Substitutions in a minibinder against an inhibitor I9 domain protein

The target is an inhibitor I9 domain-containing protein from Marasmiineae.

Target sequence: MASKYIVMFKDNVSEDQIKEYAAQVNSGGGEVTQIYGLIPGFAAKITDDQLQQFQSLQGDIVASIEPDQIVTTQ

Starting binder sequence: SLVRRTVRKILARMEEGAERGVTGLNAALTAVREVEREGVDSELLKQAVRDMVKSVAADPSISAREVVRRNRERLRQVVAEYEAQQ

The two are predicted to dock like this:
Amino acid sequence: MASKYIVMFKDNVSEDQIKEYAAQVNSGGGEVTQIYGLIPGFAAKITDDQLQQFQSLQGDIVASIEPDQIVTTQ
Amino acid sequence: SLVRRTVRKILARMEEGAERGVTGLNAALTAVREVEREGVDSELLKQAVRDMVKSVAADPSISAREVVRRNRERLRQVVAEYEAQQ
């Protein structure tokens, strides 16, 4: 089951690495909905396994990971 | 202007999120999404939004209401300065 999350990376993580993680999400059964240009991160629907993977990287390359609560009204 | 319309949307959506009890980070990321969705070409706005996210990351206890309160005036100043340069 995939749920929406925001993954933020540390400043030392390159844009290319962020795109590689986004591609892994897409190929692994998730769906990246937005790669941010202003900050190092992306929003995505990710599986429970993918969530555990990113959580294991917290404190290393992942700065934070939170459920996506962004209001999407017009 | 596009900058003015974008800032109005940012503030309205952040305030709605605060009423729903979202985190301060989610409120700040609302602003990021709006700037990127609209394609705004204002470095003042982009920097204001980056600073907003950085301040929340540095102090995760900040509520969404507080993020709105701390940033409303700066965002309005960005609009005023952008339009003065046209």

All structures and changes in binding described here are computed predictions, not laboratory measurements.

Q: The first variant changes T to I at position 30, in binder helix 2, where T30 only grazes target I70 and V71. In what direction, if any, does predicted binding move from the starting design?

A: Upward. Binder I30 packs against target I70, probably because a larger, fully nonpolar side chain suits this hydrophobic neighbour better than threonine does. The variant becomes the running best.

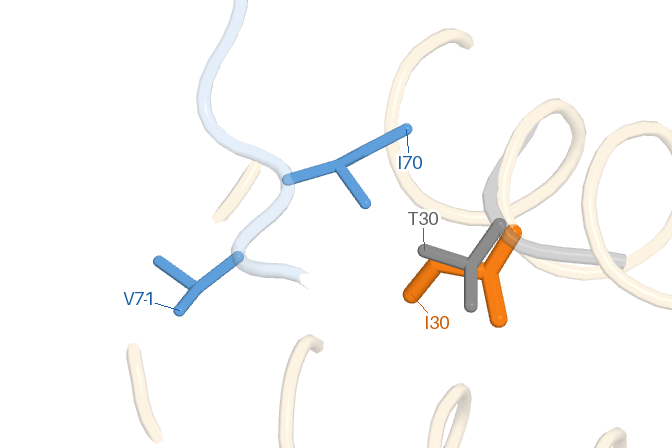
T to I at position 30, with the old side chain in gray, the new one in orange, and target I70 and V71 in blue. Dashes in these pictures mark polar contacts in a single prediction; the text goes by what most predictions agree on, which may be fewer bonds.

Q: Binder A57, in helix 3, has no stable contact with the target. After A to M at position 57, does predicted binding go down?

A: No, it goes up instead. M57 lies against target M8 and A63, so the long, flexible methionine seems to reach a nonpolar patch that alanine cannot. M57 joins I30 in the running best.

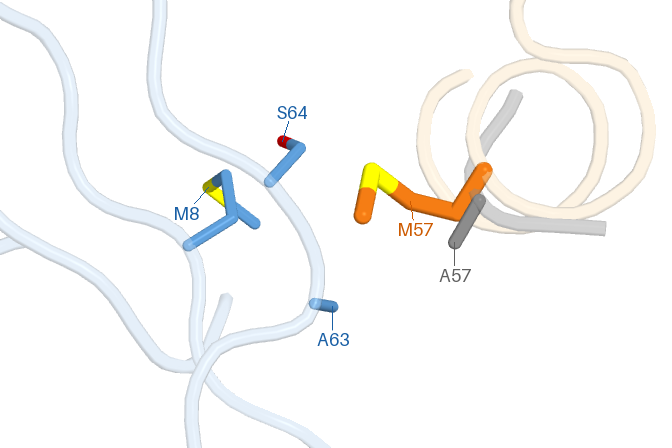
A to M at position 57, with target M8, A63 and S64.

Q: Binder N26, in helix 2, hydrogen-bonds to target E66 and Q69 and to the backbone of P67 and Q69, while packing against Q69 and I70. Is the variant with N to I at position 26 predicted to be the better binder?

A: No, it is predicted to be far worse. I26 still touches target Q69 and I70, but its side chain cannot form hydrogen bonds, which likely explains the drop. Binder T23 also loses its backbone bond to target Q69, and binder L25 leaves target M8. N26 stays.

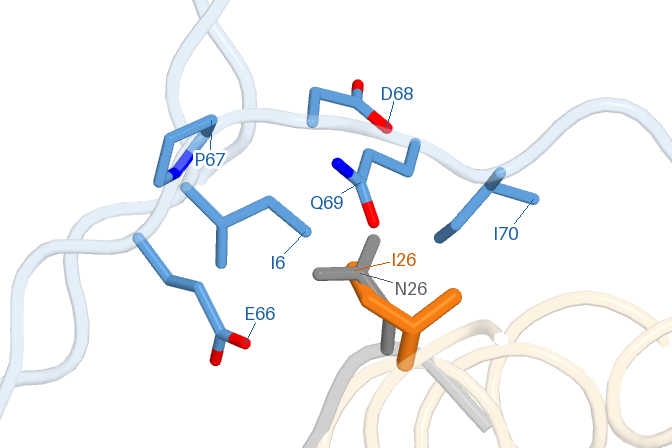
N to I at position 26, with target I6, E66, P67, Q69 and I70.

Q: Binder R37, in helix 2, makes no lasting contact with the target. Would R to H at position 37 be expected to bind better or worse than the running best?

A: Neither; about the same. Histidine does not engage the target either, and the running best keeps R37.

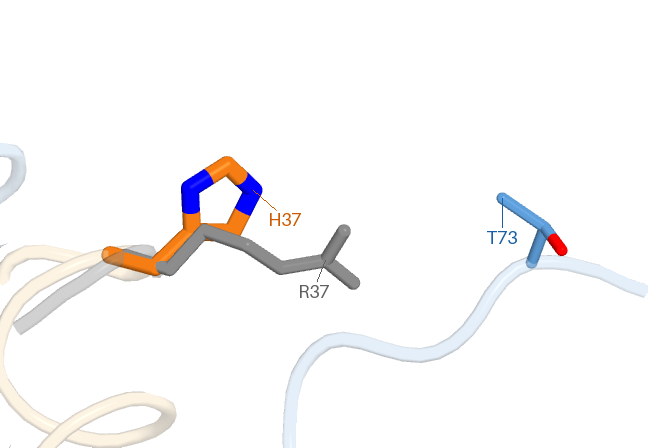
R to H at position 37, with target T73.

Q: Binder R70 sits in helix 4, away from the target. In what direction, if any, would R to Q at position 70 move predicted binding?

A: It stays put. Q70 is also out of contact, so the positive charge here appears to matter little to the interface. The substitution is not kept.

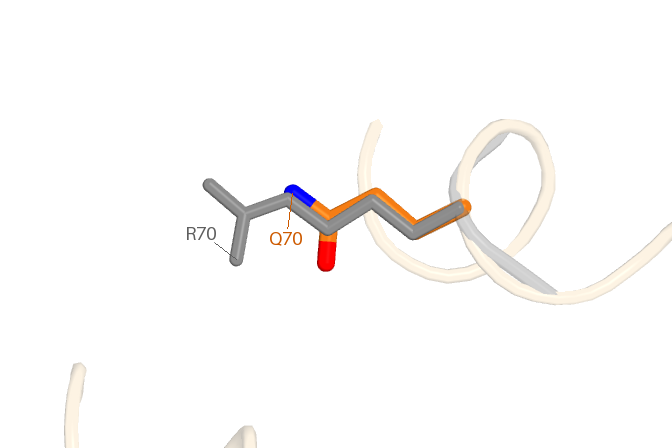
R to Q at position 70, with no target residue near enough to be drawn.

Q: This variant changes N to L at position 26, replacing the binder amide that hydrogen-bonds to target E66, P67 and Q69. Does modelled binding go down?

A: Yes, a long way. L26 packs against target I6, Q69 and I70 without any hydrogen bonds. Binder V22 and the T23 backbone lose their hold on target Q69, and binder L25 loses target M8. Leucine is close to asparagine in size, which suggests that the missing polar groups are the problem. N26 is retained.

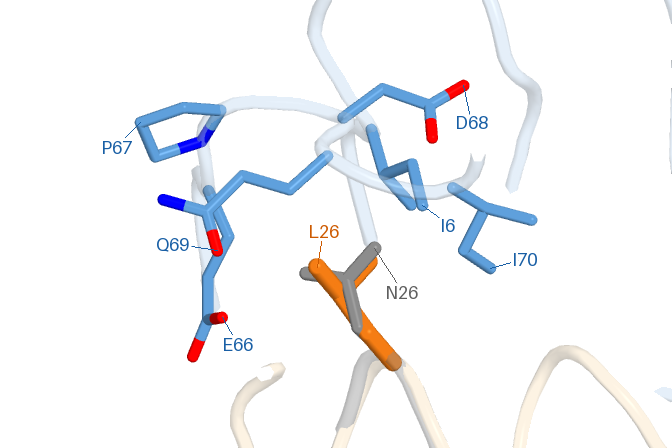
N to L at position 26, with target I6, E66, P67, Q69 and I70.

Q: N to D at position 26 puts a carboxylate in place of that same amide, the partner of target E66, P67 and Q69. Is this variant predicted to be the better binder?

A: No, it is predicted to be much worse, and it is set aside. D26 loses the asparagine's contacts and sits near the like charge of target D68. Binder V22 parts from target Q69 and binder T23 from target E66, although binder V49 now meets target L38. Aspartate has nearly the same shape as asparagine, so the likely causes are repulsion and the lack of a side-chain hydrogen-bond donor.

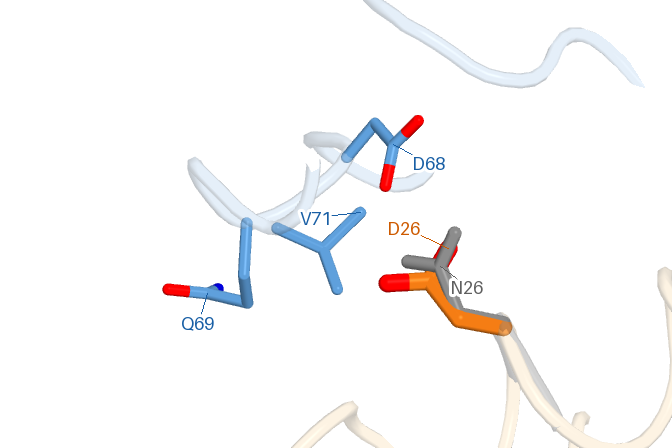
N to D at position 26, with the old binder laid onto the new pose and target D68, Q69 and V71 drawn.

Q: Binder R20, in helix 1, brushes target Q69 and V71. Would R to A at position 20 be expected to bind better or worse than the running best?

A: Neither; the two come out alike. A20 has no stable contact, suggesting that the arginine's light touch contributes little. R20 remains.

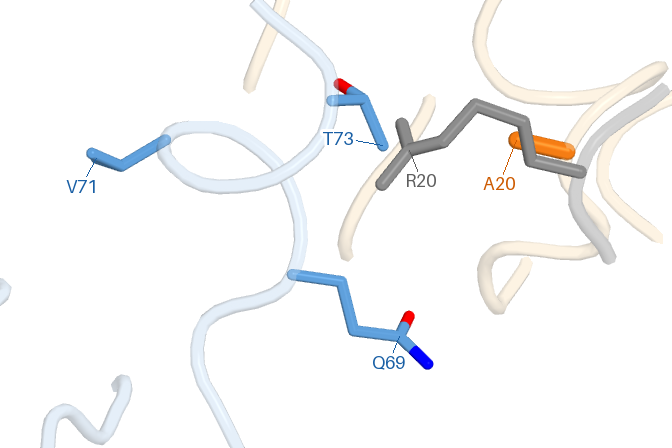
R to A at position 20, with target Q69, V71 and T73.

Q: Binder K54, in helix 3, has no regular partner on the target. Which way, if at all, does K to A at position 54 move computed binding?

A: Neither way. Alanine finds no partner either, and the running best is unchanged.

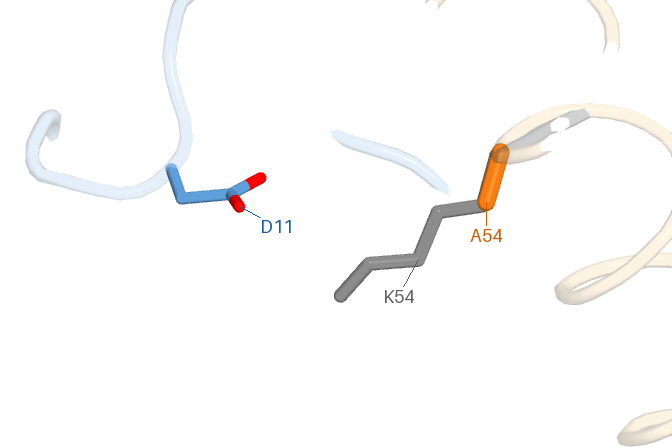
K to A at position 54, with target D11.

Q: Binder R13, in helix 1, only just reaches target T73. After R to G at position 13, does predicted binding fall?

A: No, it stays level. G13 gives up that marginal contact at no evident cost. Glycine generally destabilizes helices, but no such penalty shows in this comparison. The substitution is not carried forward.

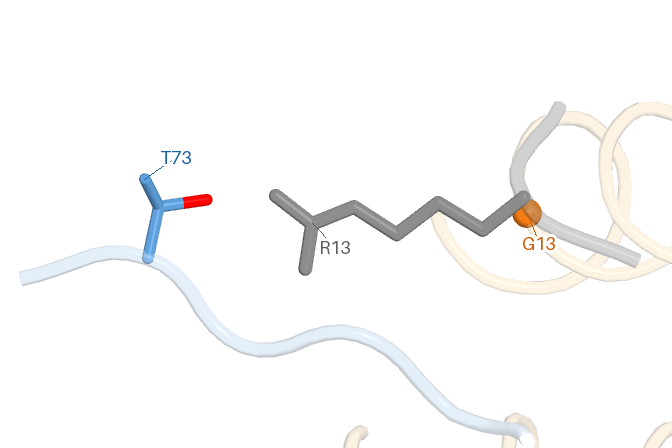
R to G at position 13, with target T73.

Q: This variant combines L to G at position 29 with R to A at position 33, both in helix 2. Binder L29 rests on target I6 and Y36, while binder R33 packs against target I70 and hydrogen-bonds to T72. Is the variant predicted to be the better binder?

A: No, it is predicted to be far worse. G29 has no lasting contact, and A33 merely skims target Q34. Removing both side chains probably hollows out the interface, and glycine may also loosen the helix, but the loss cannot be assigned to either substitution alone. Neither is kept.

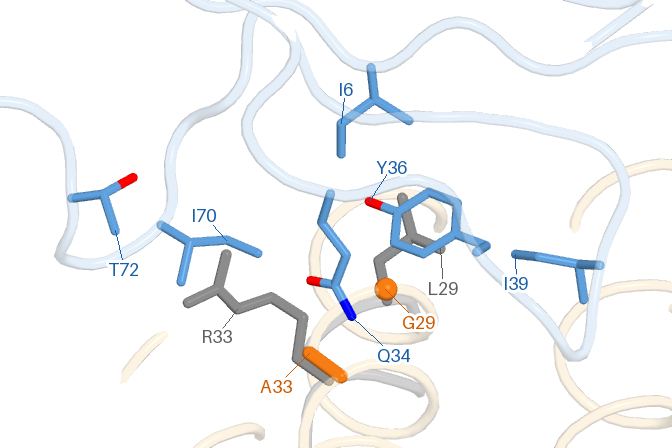
L to G at position 29 and R to A at position 33, with target I6, Q34, Y36, I70 and T72.

Q: Binder I10 in helix 1 and L44 in helix 3 both lack stable target contacts. Would I to T at position 10 together with L to R at position 44 be expected to bind better or worse than the running best?

A: About the same. Neither new residue engages the target. Binder E36 picks up packing against target G37 with no apparent benefit, and the pair is left behind.

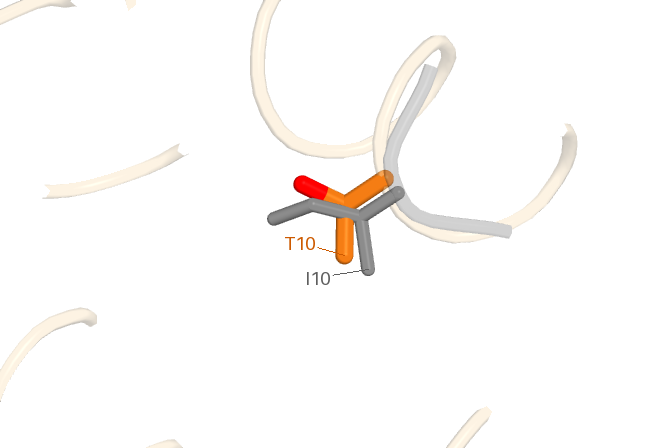
I to T at position 10, with no target residue close enough to appear.

Q: Binder V22, in the loop before helix 2, leans on target Q69, and binder R33 contacts target I70 and T72. In what direction, if any, do V to H at position 22 and R to F at position 33 together move predicted binding?

A: Sharply downward. H22 still packs against target Q69 and adds a bond to its backbone, and binder R13 gains a bond to the backbone of target V71. F33 touches target T72, but the hydrogen bond there and the packing against I70 are gone. Those losses may outweigh the gains, though neither substitution is tested alone. V22 and R33 stay.

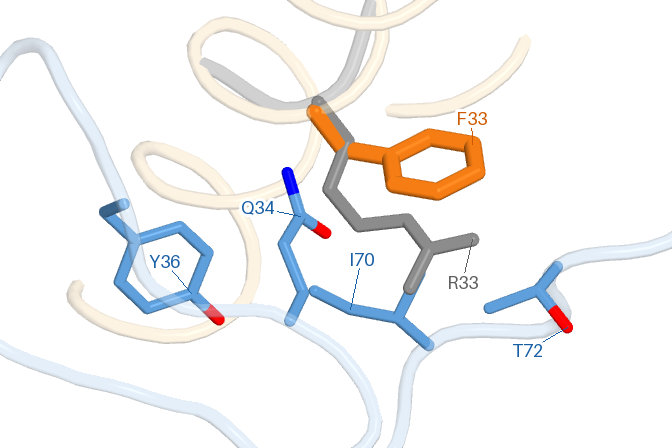
R to F at position 33, with target Q34, Y36, I70 and T72.

Q: R to H at position 13 replaces the binder arginine that lightly touches target T73. Does modelled binding go down?

A: No, it holds level. H13 makes no stable contact. Together with the glycine result, this suggests that the interface depends little on this side chain. The running best keeps R13.

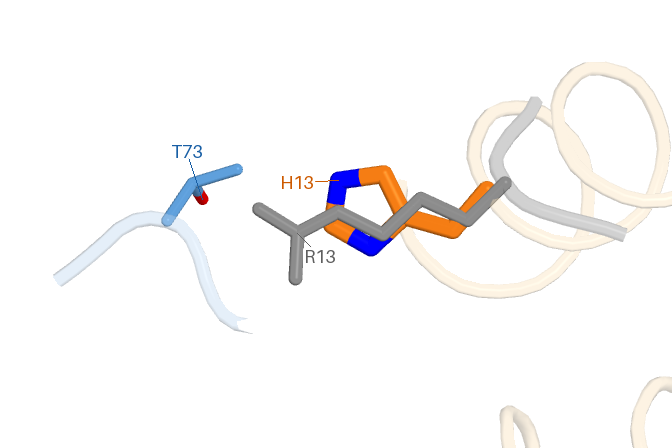
R to H at position 13, with target T73.

Q: Binder L29 sits against target I6 and Y36. Is the variant with L to F at position 29 predicted to be the better binder?

A: No, it is predicted to be much worse and is not adopted. F29 keeps target I6 and reaches M8 and I39, but leaves Y36. Binder L25 loses target M8, and binder E36 loses its hydrogen bond to target Q34. New contacts form from binder T23, E36 and V49 to target Q69, G37 and L38, respectively. The rearrangement suggests that the ring is too bulky to fit without disturbing its neighbours.

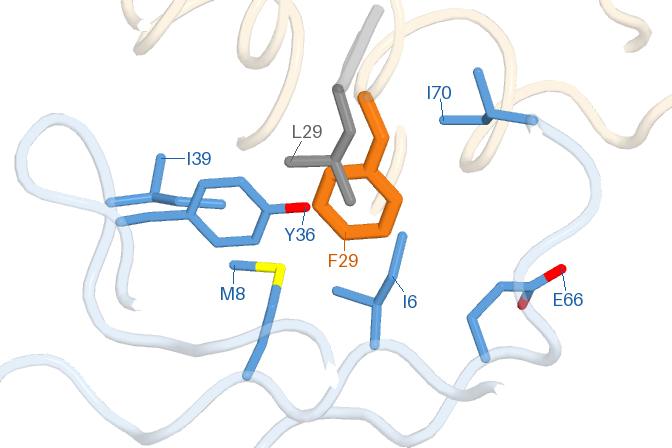
L to F at position 29, with target I6, M8, Y36 and I39.

Q: This variant pairs L to I at position 29 with V to I at position 32. Binder L29 touches target I6 and Y36, and binder V32, a helical turn along, touches target Y36, L38 and I39. Would it be expected to bind better or worse than the running best?

A: Better. I29 holds target I6 and Y36 and adds I70, I32 keeps the valine's partners, and binder R33 gains packing against target Y36. Modest changes in shape and size plausibly fill this hydrophobic surface more snugly, though the credit belongs to the pair. Both enter the running best, alongside I30 and M57.

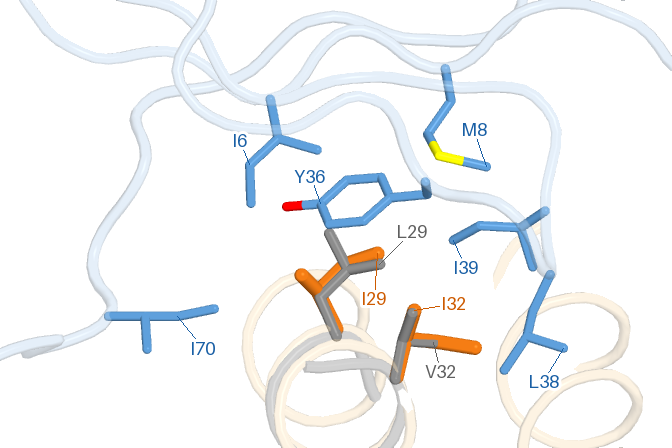
L to I at position 29 and V to I at position 32, with target I6, Y36, L38, I39 and I70.

Q: With I29 and I32 in place, binder N26 still hydrogen-bonds to target E66, P67 and Q69. In what direction, if any, does N to L at position 26 move predicted binding in this setting?

A: Steeply downward, as before. L26 touches only target I6 and I70. Binder V22 and the T23 backbone lose target Q69, and binder I29 loses target Y36. The revised packing nearby apparently cannot make up for the missing hydrogen bonds, and N26 stays.

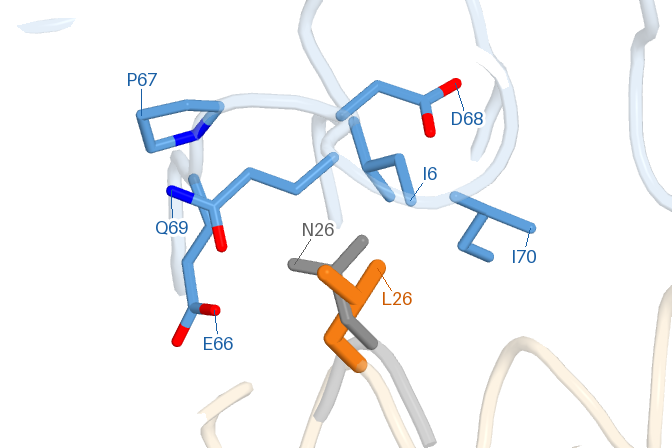
N to L at position 26, with target I6, E66, P67, Q69 and I70.

Q: Binder T23, in the loop, packs against and hydrogen-bonds to target E66, while its backbone bonds to target Q69. After T to R at position 23, does computed binding go down?

A: Yes, it goes down. R23 keeps the packing and the backbone bond, and pairs with target E66 through a salt bridge. A long, flexible arginine may cost more to hold in place than a short threonine, but the contacts alone do not explain the decline. T23 is kept.

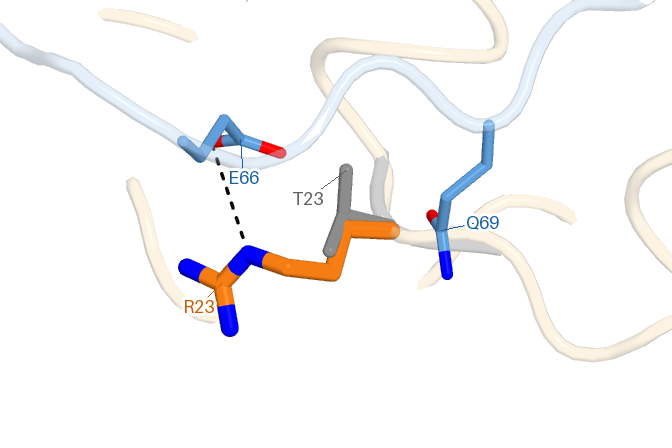
T to R at position 23, with target E66 and Q69.

Q: N to H at position 26 puts a polar ring in place of the binder amide that bonds to target E66, P67 and Q69. Is this variant predicted to be the better binder?

A: No, it is predicted to be far worse. H26 retains bonds to target E66 and the P67 backbone and packs broadly against I6, E66, D68, Q69 and I70, but it no longer hydrogen-bonds to Q69. Binder T23 also loses its backbone bond to target Q69, and binder M57 loses target M8. Every replacement tried for N26 gives up its bonds to target Q69, so the amide's exact fit probably matters more than polarity alone. The running best stands.

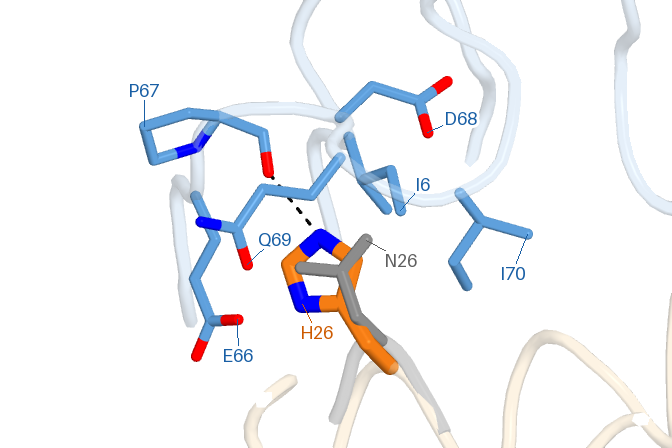
N to H at position 26, with target I6, E66, P67, D68, Q69 and I70.

The best design overall carries L to I at position 29, T to I at position 30, V to I at position 32 and A to M at position 57. It is predicted to bind far better than the starting design, and its interface is modelled with confidence.

Final binder sequence: SLVRRTVRKILARMEEGAERGVTGLNAAIIAIREVEREGVDSELLKQAVRDMVKSVMADPSISAREVVRRNRERLRQVVAEYEAQQ

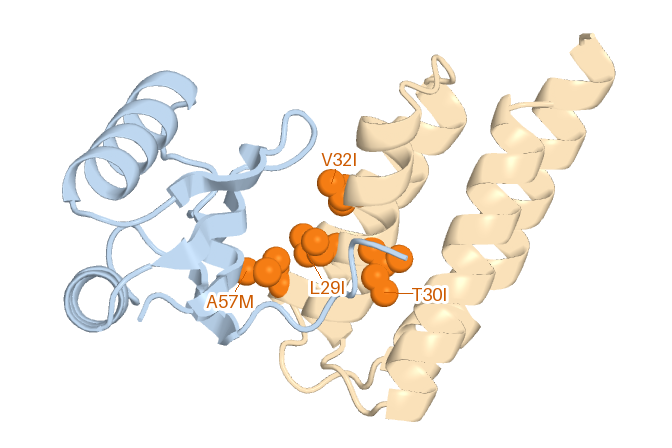
The whole final complex, with the target in pale blue, the binder in pale orange and the side chains that differ from the start as orange spheres.

Against this target, the predictions favor a precise polar anchor beside closely fitted hydrophobic packing. The anchor is binder N26, which hydrogen-bonds to target E66, P67 and Q69. Isoleucine, leucine, aspartate and histidine there all lower predicted binding greatly. Nearby, threonine at binder position 23 is favored over arginine as a partner for target E66, despite the arginine's salt bridge.

For packing, the predictions favor medium-sized aliphatic side chains on binder helix 2: isoleucine at position 30 against target I70, and isoleucines at positions 29 and 32, tested together, across target I6, Y36, L38, I39 and I70. Methionine at binder position 57 extends the interface to target M8, A63 and S64. In the final model, binder R33 lies across target Y36 and I70 and forms a salt bridge with D68, and binder E36 bonds to target Q34 and the backbone of G37 and L38. Binder E36 is never varied, nor are the packing residues L25, V35, K46, R50 and V53, so their preferences remain open.

The predictions argue against phenylalanine at binder position 29, against trimming positions 29 and 33 together, and against combining H22 with F33. They are largely indifferent to the substitutions tried at binder positions 10, 13, 20, 37, 44, 54 and 70, which lie at the edge of the interface or outside it.